# A nanobody against a periplasmic heavy metal sensor

The target was a periplasmic heavy metal sensor from Prevotellaceae. The site was a mostly helical surface formed by two stretches far apart in the sequence, and the binder was a nanobody (VHH) of 119 residues.

Target sequence: MKKSLLTLLFAFAAISMVAHPPHKFDPEQFQAELEKFITAEVSLSQAESAAFFPVYRELRKKQRNIFKQIKHYKHVNPTDNKAAAEAIKQQDKLELEMKELLKDYHNKFMTLLPATTVFQILKAEDKFHRQLFKGKK

Starting nanobody: QLQLVESGGGLVQAGGSLRLSCTASGRAYAMGWFRQGPGKEREFVALILVSFGDTYYADSVKGRFTISRDNAKNTLYLQMNSLKSEDTAVYYCAALDKFQALGRTVWYWGKGTRVTVSS

Predicted starting complex, target first:
């Protein structure tokens, strides 16, 4: 699914930007801005935010770990069919792991919040990353 | 509807330990502890997802506090070790009753139990 991979890439997209920002990417600051955006966009109460975001941060930590493994495979340079096939298989395996992780945490989120609220959180996430990726609009 | 009664607060020296208890009157989907220090806003301490068994902690208490639940007694615990003066607060038990979650989340709160950590 494009959104899951794109969300992961957005979490680290600022690191891979070719522009030279005045300051280095700070994953903690990025996470804080994302959480602030979600809270406002969805109108989460203080109680909802306080209960949800600890769980959400744990998901994000696990996503970063899987992304680190995916990044490793993006730097292989397979020159034969056997090496290329193996690289493709490993990338697919890691993307499946990412989807299973998301499925598991979405179920946990729905323990804490109504499904409609969780759905709006996912839409807010996507909106945040689209706005950041476009860089302006 | 869902009622929560905390106990176990008190005065303790820094480095000491306390165990908080919270008895719930009915079923909860998630339970947790929040605290409010003097002049501060209420903040998250720990959470347990009842069906999953997963536990989550604020960074400030990770490694020192342990949340647990006795399903048979419908009782939530917070074991607090290596207490620091900054842990001084009123501690609130909180529970989520999904029965009232049609379209929104409803959290129930206890009246709180005071923990004072002296140096």
């Amino acid at each position: 699914m494009k959104k899951s991979l794109l969300t992961l890439l957005f979490a680290f997209a600022a690191i891979s930007m070719v522009a030279h920002p005045p300051h280095k990417f700070d994953p903690e600051q990025f996470q804080a801005e994302l959480e602030k955006f979600i809270t406002a966009e969805v109108s989460l109460s203080q109680a909802e935010s306080a209960a949800f975001f600890p769980v959400y941060r744990e998901l994000r930590k696990k996503q970063r770990n899987i992304f680190k493994q995916i990044k490793h495979y993006k730097h292989v340079n397979p020159t034969d069919n056997k090496a290329a096939a193996e690289a493709i298989k490993q990338q697919d395996k890691l993307e499946l792991e990412m989807k299973e992780l998301l499925k598991d945490y979405h179920n946990k989120f729905m323990t804490l919040l109504p499904a409609t609220t969780v759905f709006q959180i996912l839409k807010a996430e996507d909106k945040f990353h689209r706005q950041l990726f476009k860089g302006k609009k | 509807q869902l009622q929560l009664v905390e106990s176990g607060g008190g005065l303790v020296q820094a480095g000491g330990s306390l165990r908080l208890s919270c008895t719930a009157s009915g079923r909860a989907y998630a339970m947790g502890w929040f605290r409010q220090g003097p002049g501060k806003e209420r903040e998250f301490v720990a959470l347990i997802l009842v069906s999953f068994g997963d536990t989550y902690y604020a960074d400030s208490v990770k490694g020192r506090f342990t949340i647990s639940r006795d399903n048979a007694k419908n009782t939530l615990y917070l074991q607090m070790n290596s207490l620091k003066s900054e842990d001084t607060a009123v501690y609130y038990c909180a529970a989520l009753d999904k029965f009232q979650a049609l379209g929104r989340t409803v959290w129930y709160w206890g009246k709180g139990t005071r923990v004072t950590v002296s140096s």

The structures and the effects of each mutation were predicted by computation, and none was measured. Numbering runs sequentially along each chain and follows no antibody convention.

One side of the site ran from Q46 to E58. There the binder's F34, F44, Y56 and W107 covered the target's A50, A51, P54, V55 and E58. The other side ran from Y105 to A115. There the binder's L49, F52 and D54 gathered around target K108, while its L49, L96 and T105 met target L112. Each trial was made from, and compared with, the best design so far, called the baseline.

## The surfaces around target A51, P54 and K108

In trial 1, T105M/W107S was predicted to weaken binding greatly. In the binder's third complementarity-determining region (CDR3), T105 had hydrogen-bonded to the backbone of target L112, and W107 had rested on target A51. The mutations removed both a hydroxyl and an aromatic ring. The variant could not be placed reliably on the target, and either loss might have been responsible.

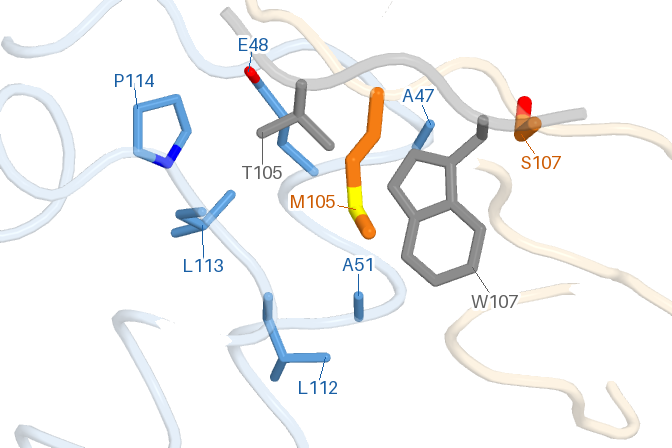
T105M/W107S near target A51 and L112, with old side chains in gray, new ones in orange and target residues in blue. Only one of the repeated predictions is pictured each time, with dashes for its possible hydrogen bonds; the description keeps to bonds found in a majority of the models.

Trial 2, D54T in CDR2, was predicted to be strongly deleterious. D54 had lain against target K108 and formed a salt bridge with it, whereas the variant had no dependable pose. Threonine is polar but uncharged, which suggested that the negative charge mattered here.

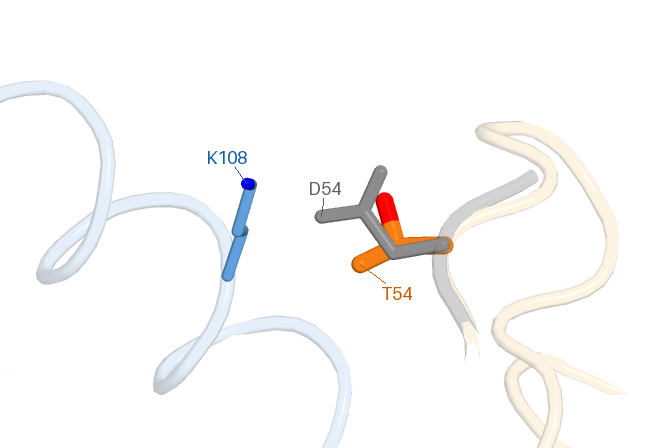
D54T beside target K108, with the variant laid onto the baseline's pose.

The L49F/W107I pair of trial 3 was predicted to destabilize the complex severely. Binder L49 had fitted against target K108 and L112, and W107 against A51. Phenylalanine may have crowded the first spot, or isoleucine may have covered the second poorly, but the modelled complex was too uncertain to tell.

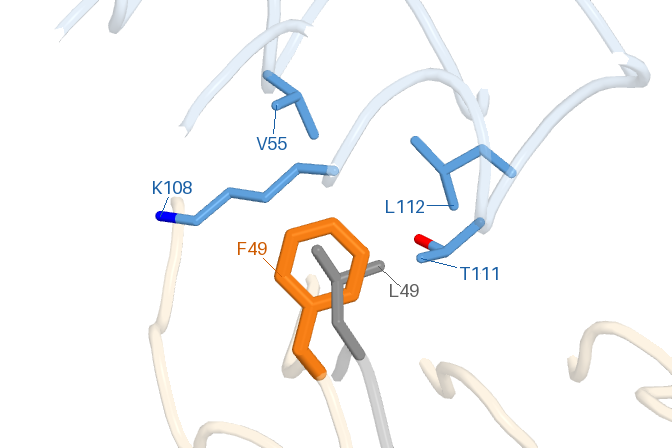
L49F among target V55, K108, T111 and L112.

In trial 4, L49A alone was predicted to weaken binding sharply. No reliable arrangement emerged for the variant. Alanine lacks the carbons with which leucine had reached target L112 and the long side chain of K108, so lost nonpolar packing was the likely cause.

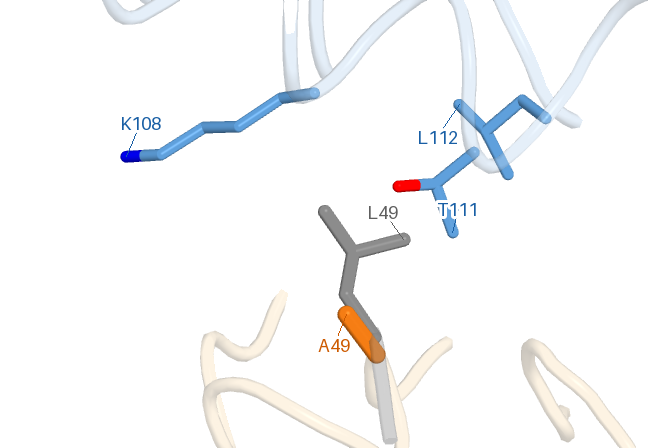
L49A superimposed on the baseline's pose, with target K108, T111 and L112.

Trial 5 combined Y56W/L96I and was predicted to be highly deleterious. Binder Y56, at the edge of CDR2, had spanned target P54, V55 and E58, while L96 in CDR3 had touched L112. The larger tryptophan ring may have fitted badly, although the variant's position was uncertain and the two effects could not be separated.

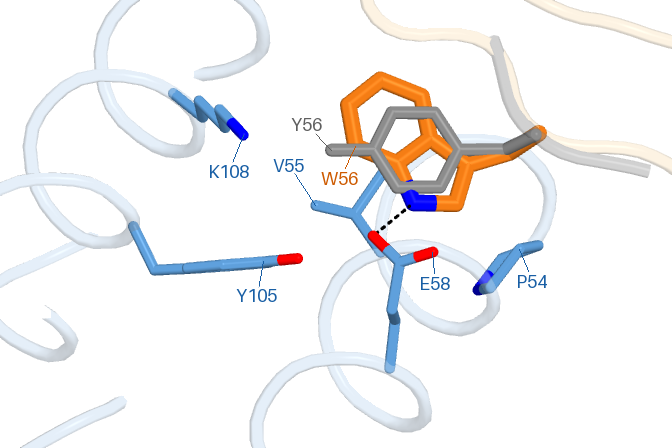
Y56W facing target P54, V55 and E58.

In trial 6, L96I/W107F was predicted to strengthen binding. I96 kept the contact with target L112, and F107 touched A47 and E48 as well as A51. The smaller ring may have settled more evenly along the helix, though neither mutation was tested alone. Because L96I was tolerated here, Y56W became the likelier cause of the previous result. Both L96I and W107F entered the baseline.

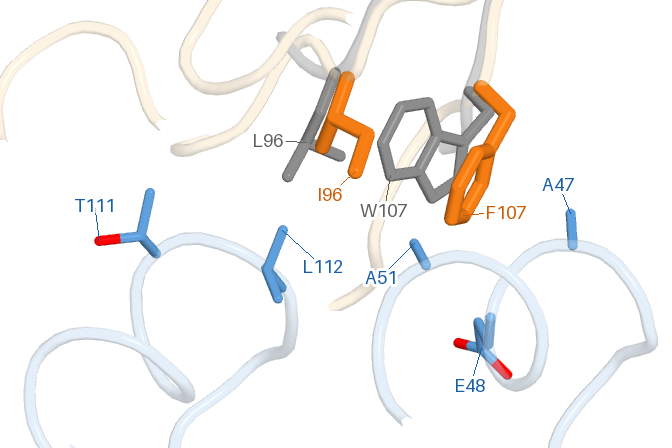
L96I/W107F with target A47, E48, A51 and L112.

## The edge around target T111 and P114

Trial 7, K98L/G103K, was predicted to be roughly neutral. Binder K98 had no persistent partner in this baseline, whereas L98 lay against the target's loop residues L113 and P114. Position 103 only grazed P114 as either glycine or lysine. The added packing brought no net gain in this pairing, and the baseline was retained.

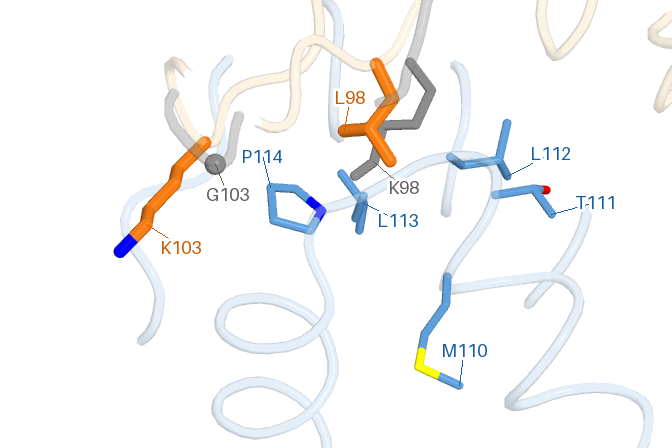
K98L/G103K beside the target segment from M110 to P114.

In trial 8, R104W was predicted to weaken binding. Binder R104 had only brushed target P114, and the tryptophan found no lasting contact. Meanwhile binder K98 gained a hydrogen bond to the backbone of target M110 and a contact with T111. These changes did not explain the decline.

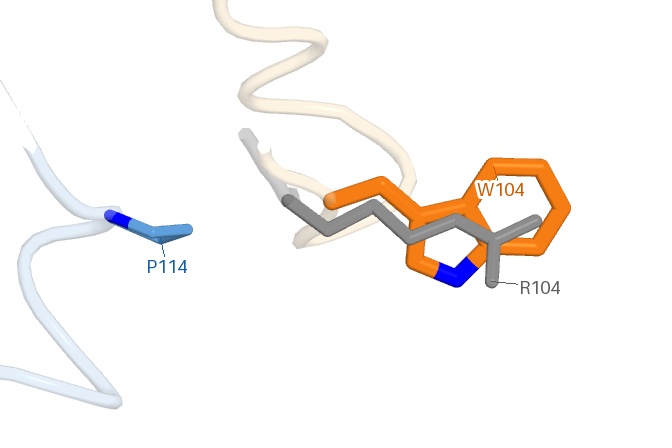
R104W near target P114.

F52E, in trial 9, was predicted to destabilize the complex. The phenylalanine had covered target N107, K108 and T111, but glutamate engaged none of them consistently. Binder D54 also lost its packing against K108, although K98 again bonded to the backbone of target M110. Even beside a lysine, a broad nonpolar ring apparently served better than another negative charge.

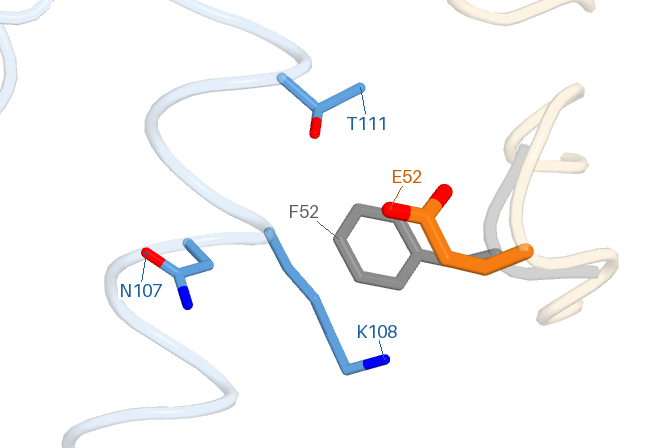
F52E with target N107, K108 and T111.

## The contacts at target P54 and T111

In trial 10, Y56V/K98Y was predicted to be strongly deleterious. Binder Y56 had lain across target P54, V55 and E58, while K98 had lacked a regular contact. The variant had no trustworthy pose. Valine was probably too short to replace the ring, but tyrosine at 98 may also have interfered.

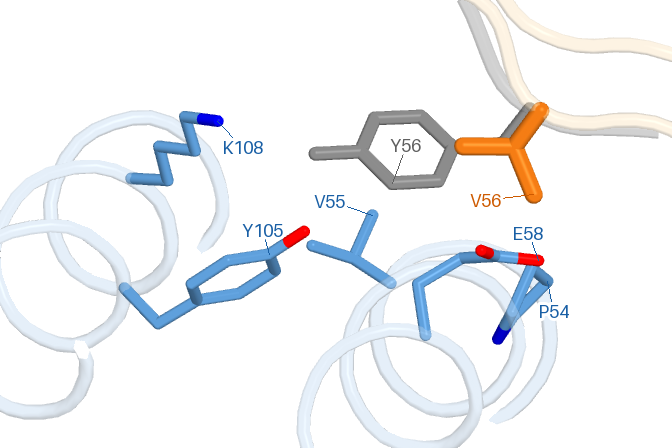
Y56V opposite target P54, V55 and E58.

Trial 11, Y29H/Y56M, was predicted to weaken binding greatly. Binder Y29, in CDR1, had leaned on target T111, and Y56 on the patch around P54. The new side chains could not be located with confidence. Flexible methionine may have been a poor substitute for a flat ring, though the histidine's share was unknown.

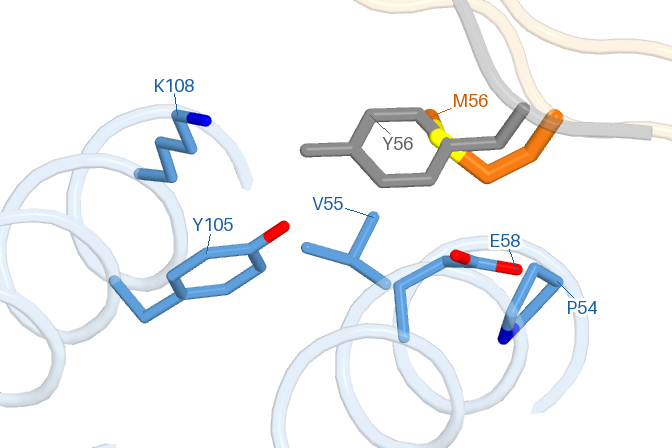
Y56M with target P54, V55, E58 and Y105.

In trial 12, Y29N was predicted to be beneficial. Where tyrosine had simply touched target T111, asparagine formed a hydrogen bond to its backbone. This single mutation indicated that position 29 did not need a large ring, and either the new bond or the reduced bulk could have helped. Y29N was carried forward.

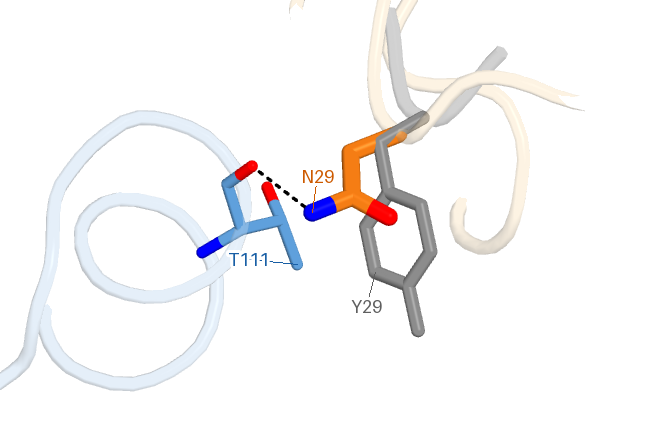
Y29N beside target T111.

The N29V/T105A pair of trial 13 was predicted to weaken binding. Valine replaced the hydrogen bond to target T111 with simple packing. Binder T105 had bonded to the backbone of target L112 and, through its own backbone, to E48, whereas alanine only skimmed those residues, L113 and P114. Lost hydrogen bonds at either position could have accounted for the result.

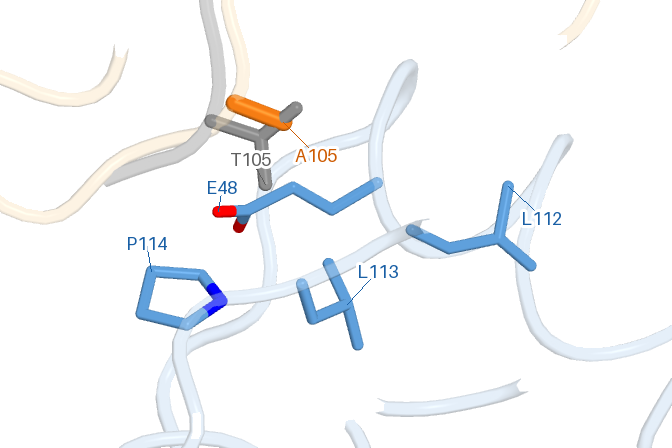
T105A near target E48, L112, L113 and P114.

In trial 14, N29L/K98V was predicted to stabilize the complex. L29 gave up the hydrogen bond to target T111 and rested against that residue instead. K98, which in this baseline had touched target M110 and bonded to its backbone, gave way to a valine nestled against L112, L113 and P114. Elsewhere, binder F44 regained contact with target A50, and binder Q100 bonded to the backbone of A115.

A compact nonpolar residue plausibly suited the target's leucine- and proline-containing edge, but the gain belonged to the pair, and both mutations joined the baseline. The hydrogen bond at 29 was evidently dispensable here, which cast more suspicion on T105A in trial 13.

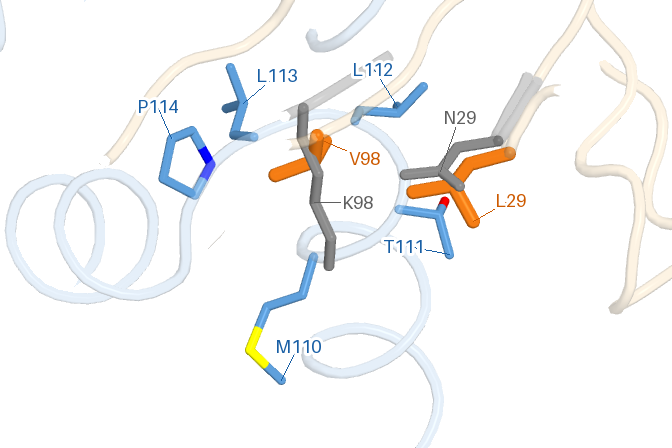
N29L/K98V along the target segment from M110 to P114.

## The helical face from target A47 to E58

Trial 15, I96F/Q100K, was predicted to be severely deleterious. I96 had contacted target L112, but the larger phenylalanine met A51 instead, and binder F107 and F44 lost their contacts with A51 and A50, respectively. Q100 had touched target P114 and bonded to the backbones of M110 and A115, and lysine kept none of this. Crowding by the new ring and loss of the glutamine amide were both plausible causes.

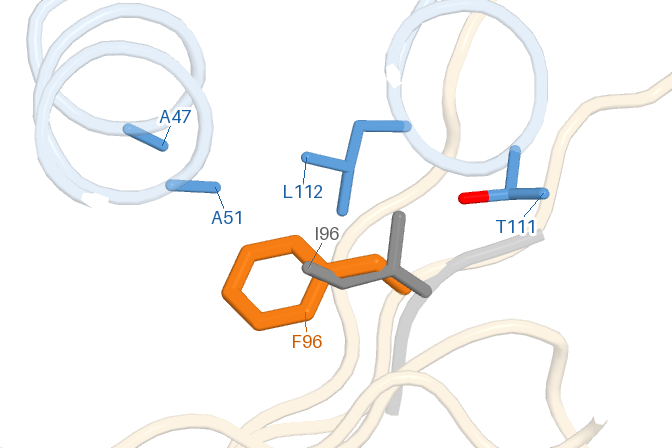
I96F among target A47, A51, T111 and L112.

In trial 16, F107L was predicted to destabilize the complex greatly. Phenylalanine had covered target A47, E48 and A51, whereas leucine reached only A47. Binder F44, L47 and Y56 also lost contact with target A50, L112 and P54, respectively. A new salt bridge from binder D59 to target K61 did not compensate, nor did contact between binder I96 and target A51. The ring at 107 therefore seemed to help seat the wider interface.

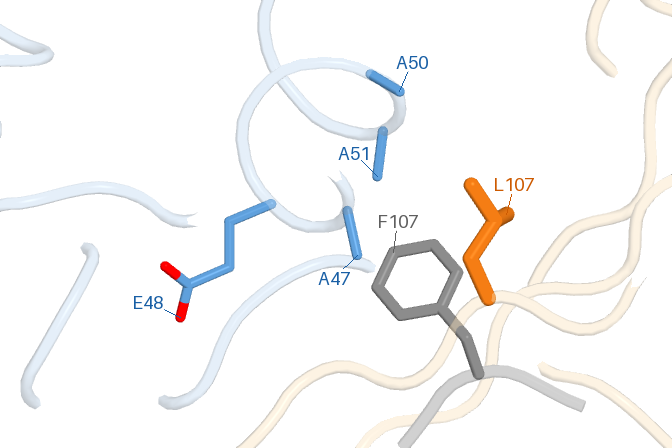
F107L over target A47, E48, A50 and A51.

Y56R, in trial 17, was predicted to weaken binding sharply. Arginine preserved the tyrosine's contacts with target P54, V55 and E58 and added a hydrogen bond to Y105, so the contacts alone did not explain the outcome. A flexible, charged side chain may have suited this partly nonpolar patch less well, despite the neighboring glutamate.

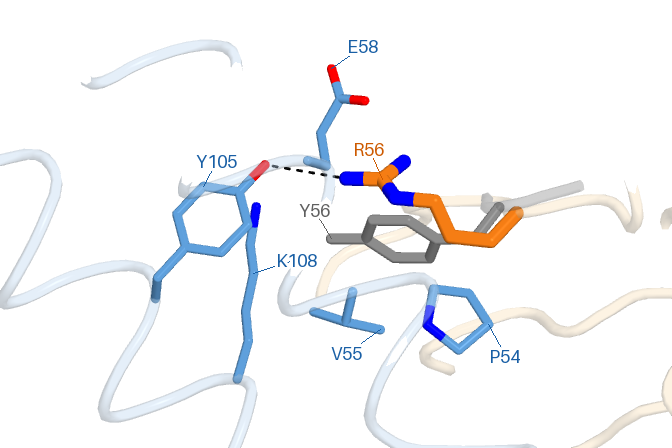
Y56R with target P54, V55, E58 and Y105.

In trial 18, Q100I/F107R was predicted to be highly deleterious. Isoleucine lacked the amide of Q100, a residue that had bonded to the target backbone at M110 and A115. Arginine introduced a charge where F107 had covered A47, E48 and A51. No credible pose was obtained, and either mutation could have contributed.

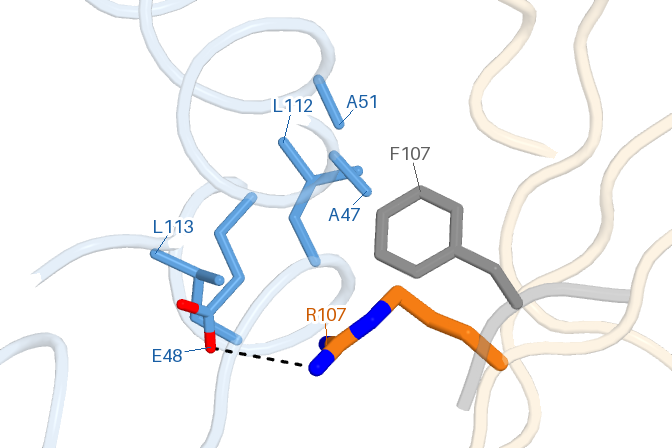
F107R near target A47, E48, A51 and L112.

## The interface as a whole

The highest-ranked design was that of trial 14, which differed from the start by Y29L/L96I/K98V/W107F. It was predicted to bind far better than the starting nanobody, and its interface was modelled with confidence.

Final nanobody: QLQLVESGGGLVQAGGSLRLSCTASGRALAMGWFRQGPGKEREFVALILVSFGDTYYADSVKGRFTISRDNAKNTLYLQMNSLKSEDTAVYYCAAIDVFQALGRTVFYWGKGTRVTVSS

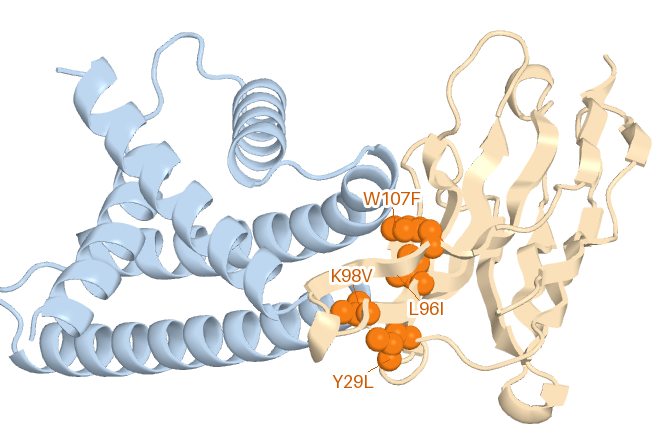
The final complex, with the target in pale blue, the binder in pale orange and side chains that differ from the start as orange spheres.

On the target helix from A47 to E58, the predictions favored aromatic cover, supplied by binder F34, F44, Y56 and F107. Small residues such as alanine leave room for a flat ring to lie close to a helix. Ring identity appeared to matter as well: every variant that replaced Y56 fared far worse, including one with tryptophan, as did every variant without an aromatic residue at 107.

Around target K108, the predictions favored leucine at binder position 49, phenylalanine at 52 and aspartate at 54, which together offered nonpolar packing and a complementary charge. Along target M110 to A115, they favored aliphatic residues at binder positions 29, 96 and 98, with Q100 and T105 hydrogen-bonding to the target backbone. Those preferences rested mostly on paired mutations, and asparagine also served at 29.

The predictions argued against shrinking binder L49, removing the charge at 54, placing a charge at 52 or 56, or putting tryptophan at 104, and less certainly against a ring at 96. They favored keeping the aromatic packing and the salt bridge intact, and an added polar contact did not make up for a lost ring at 52, 56 or 107.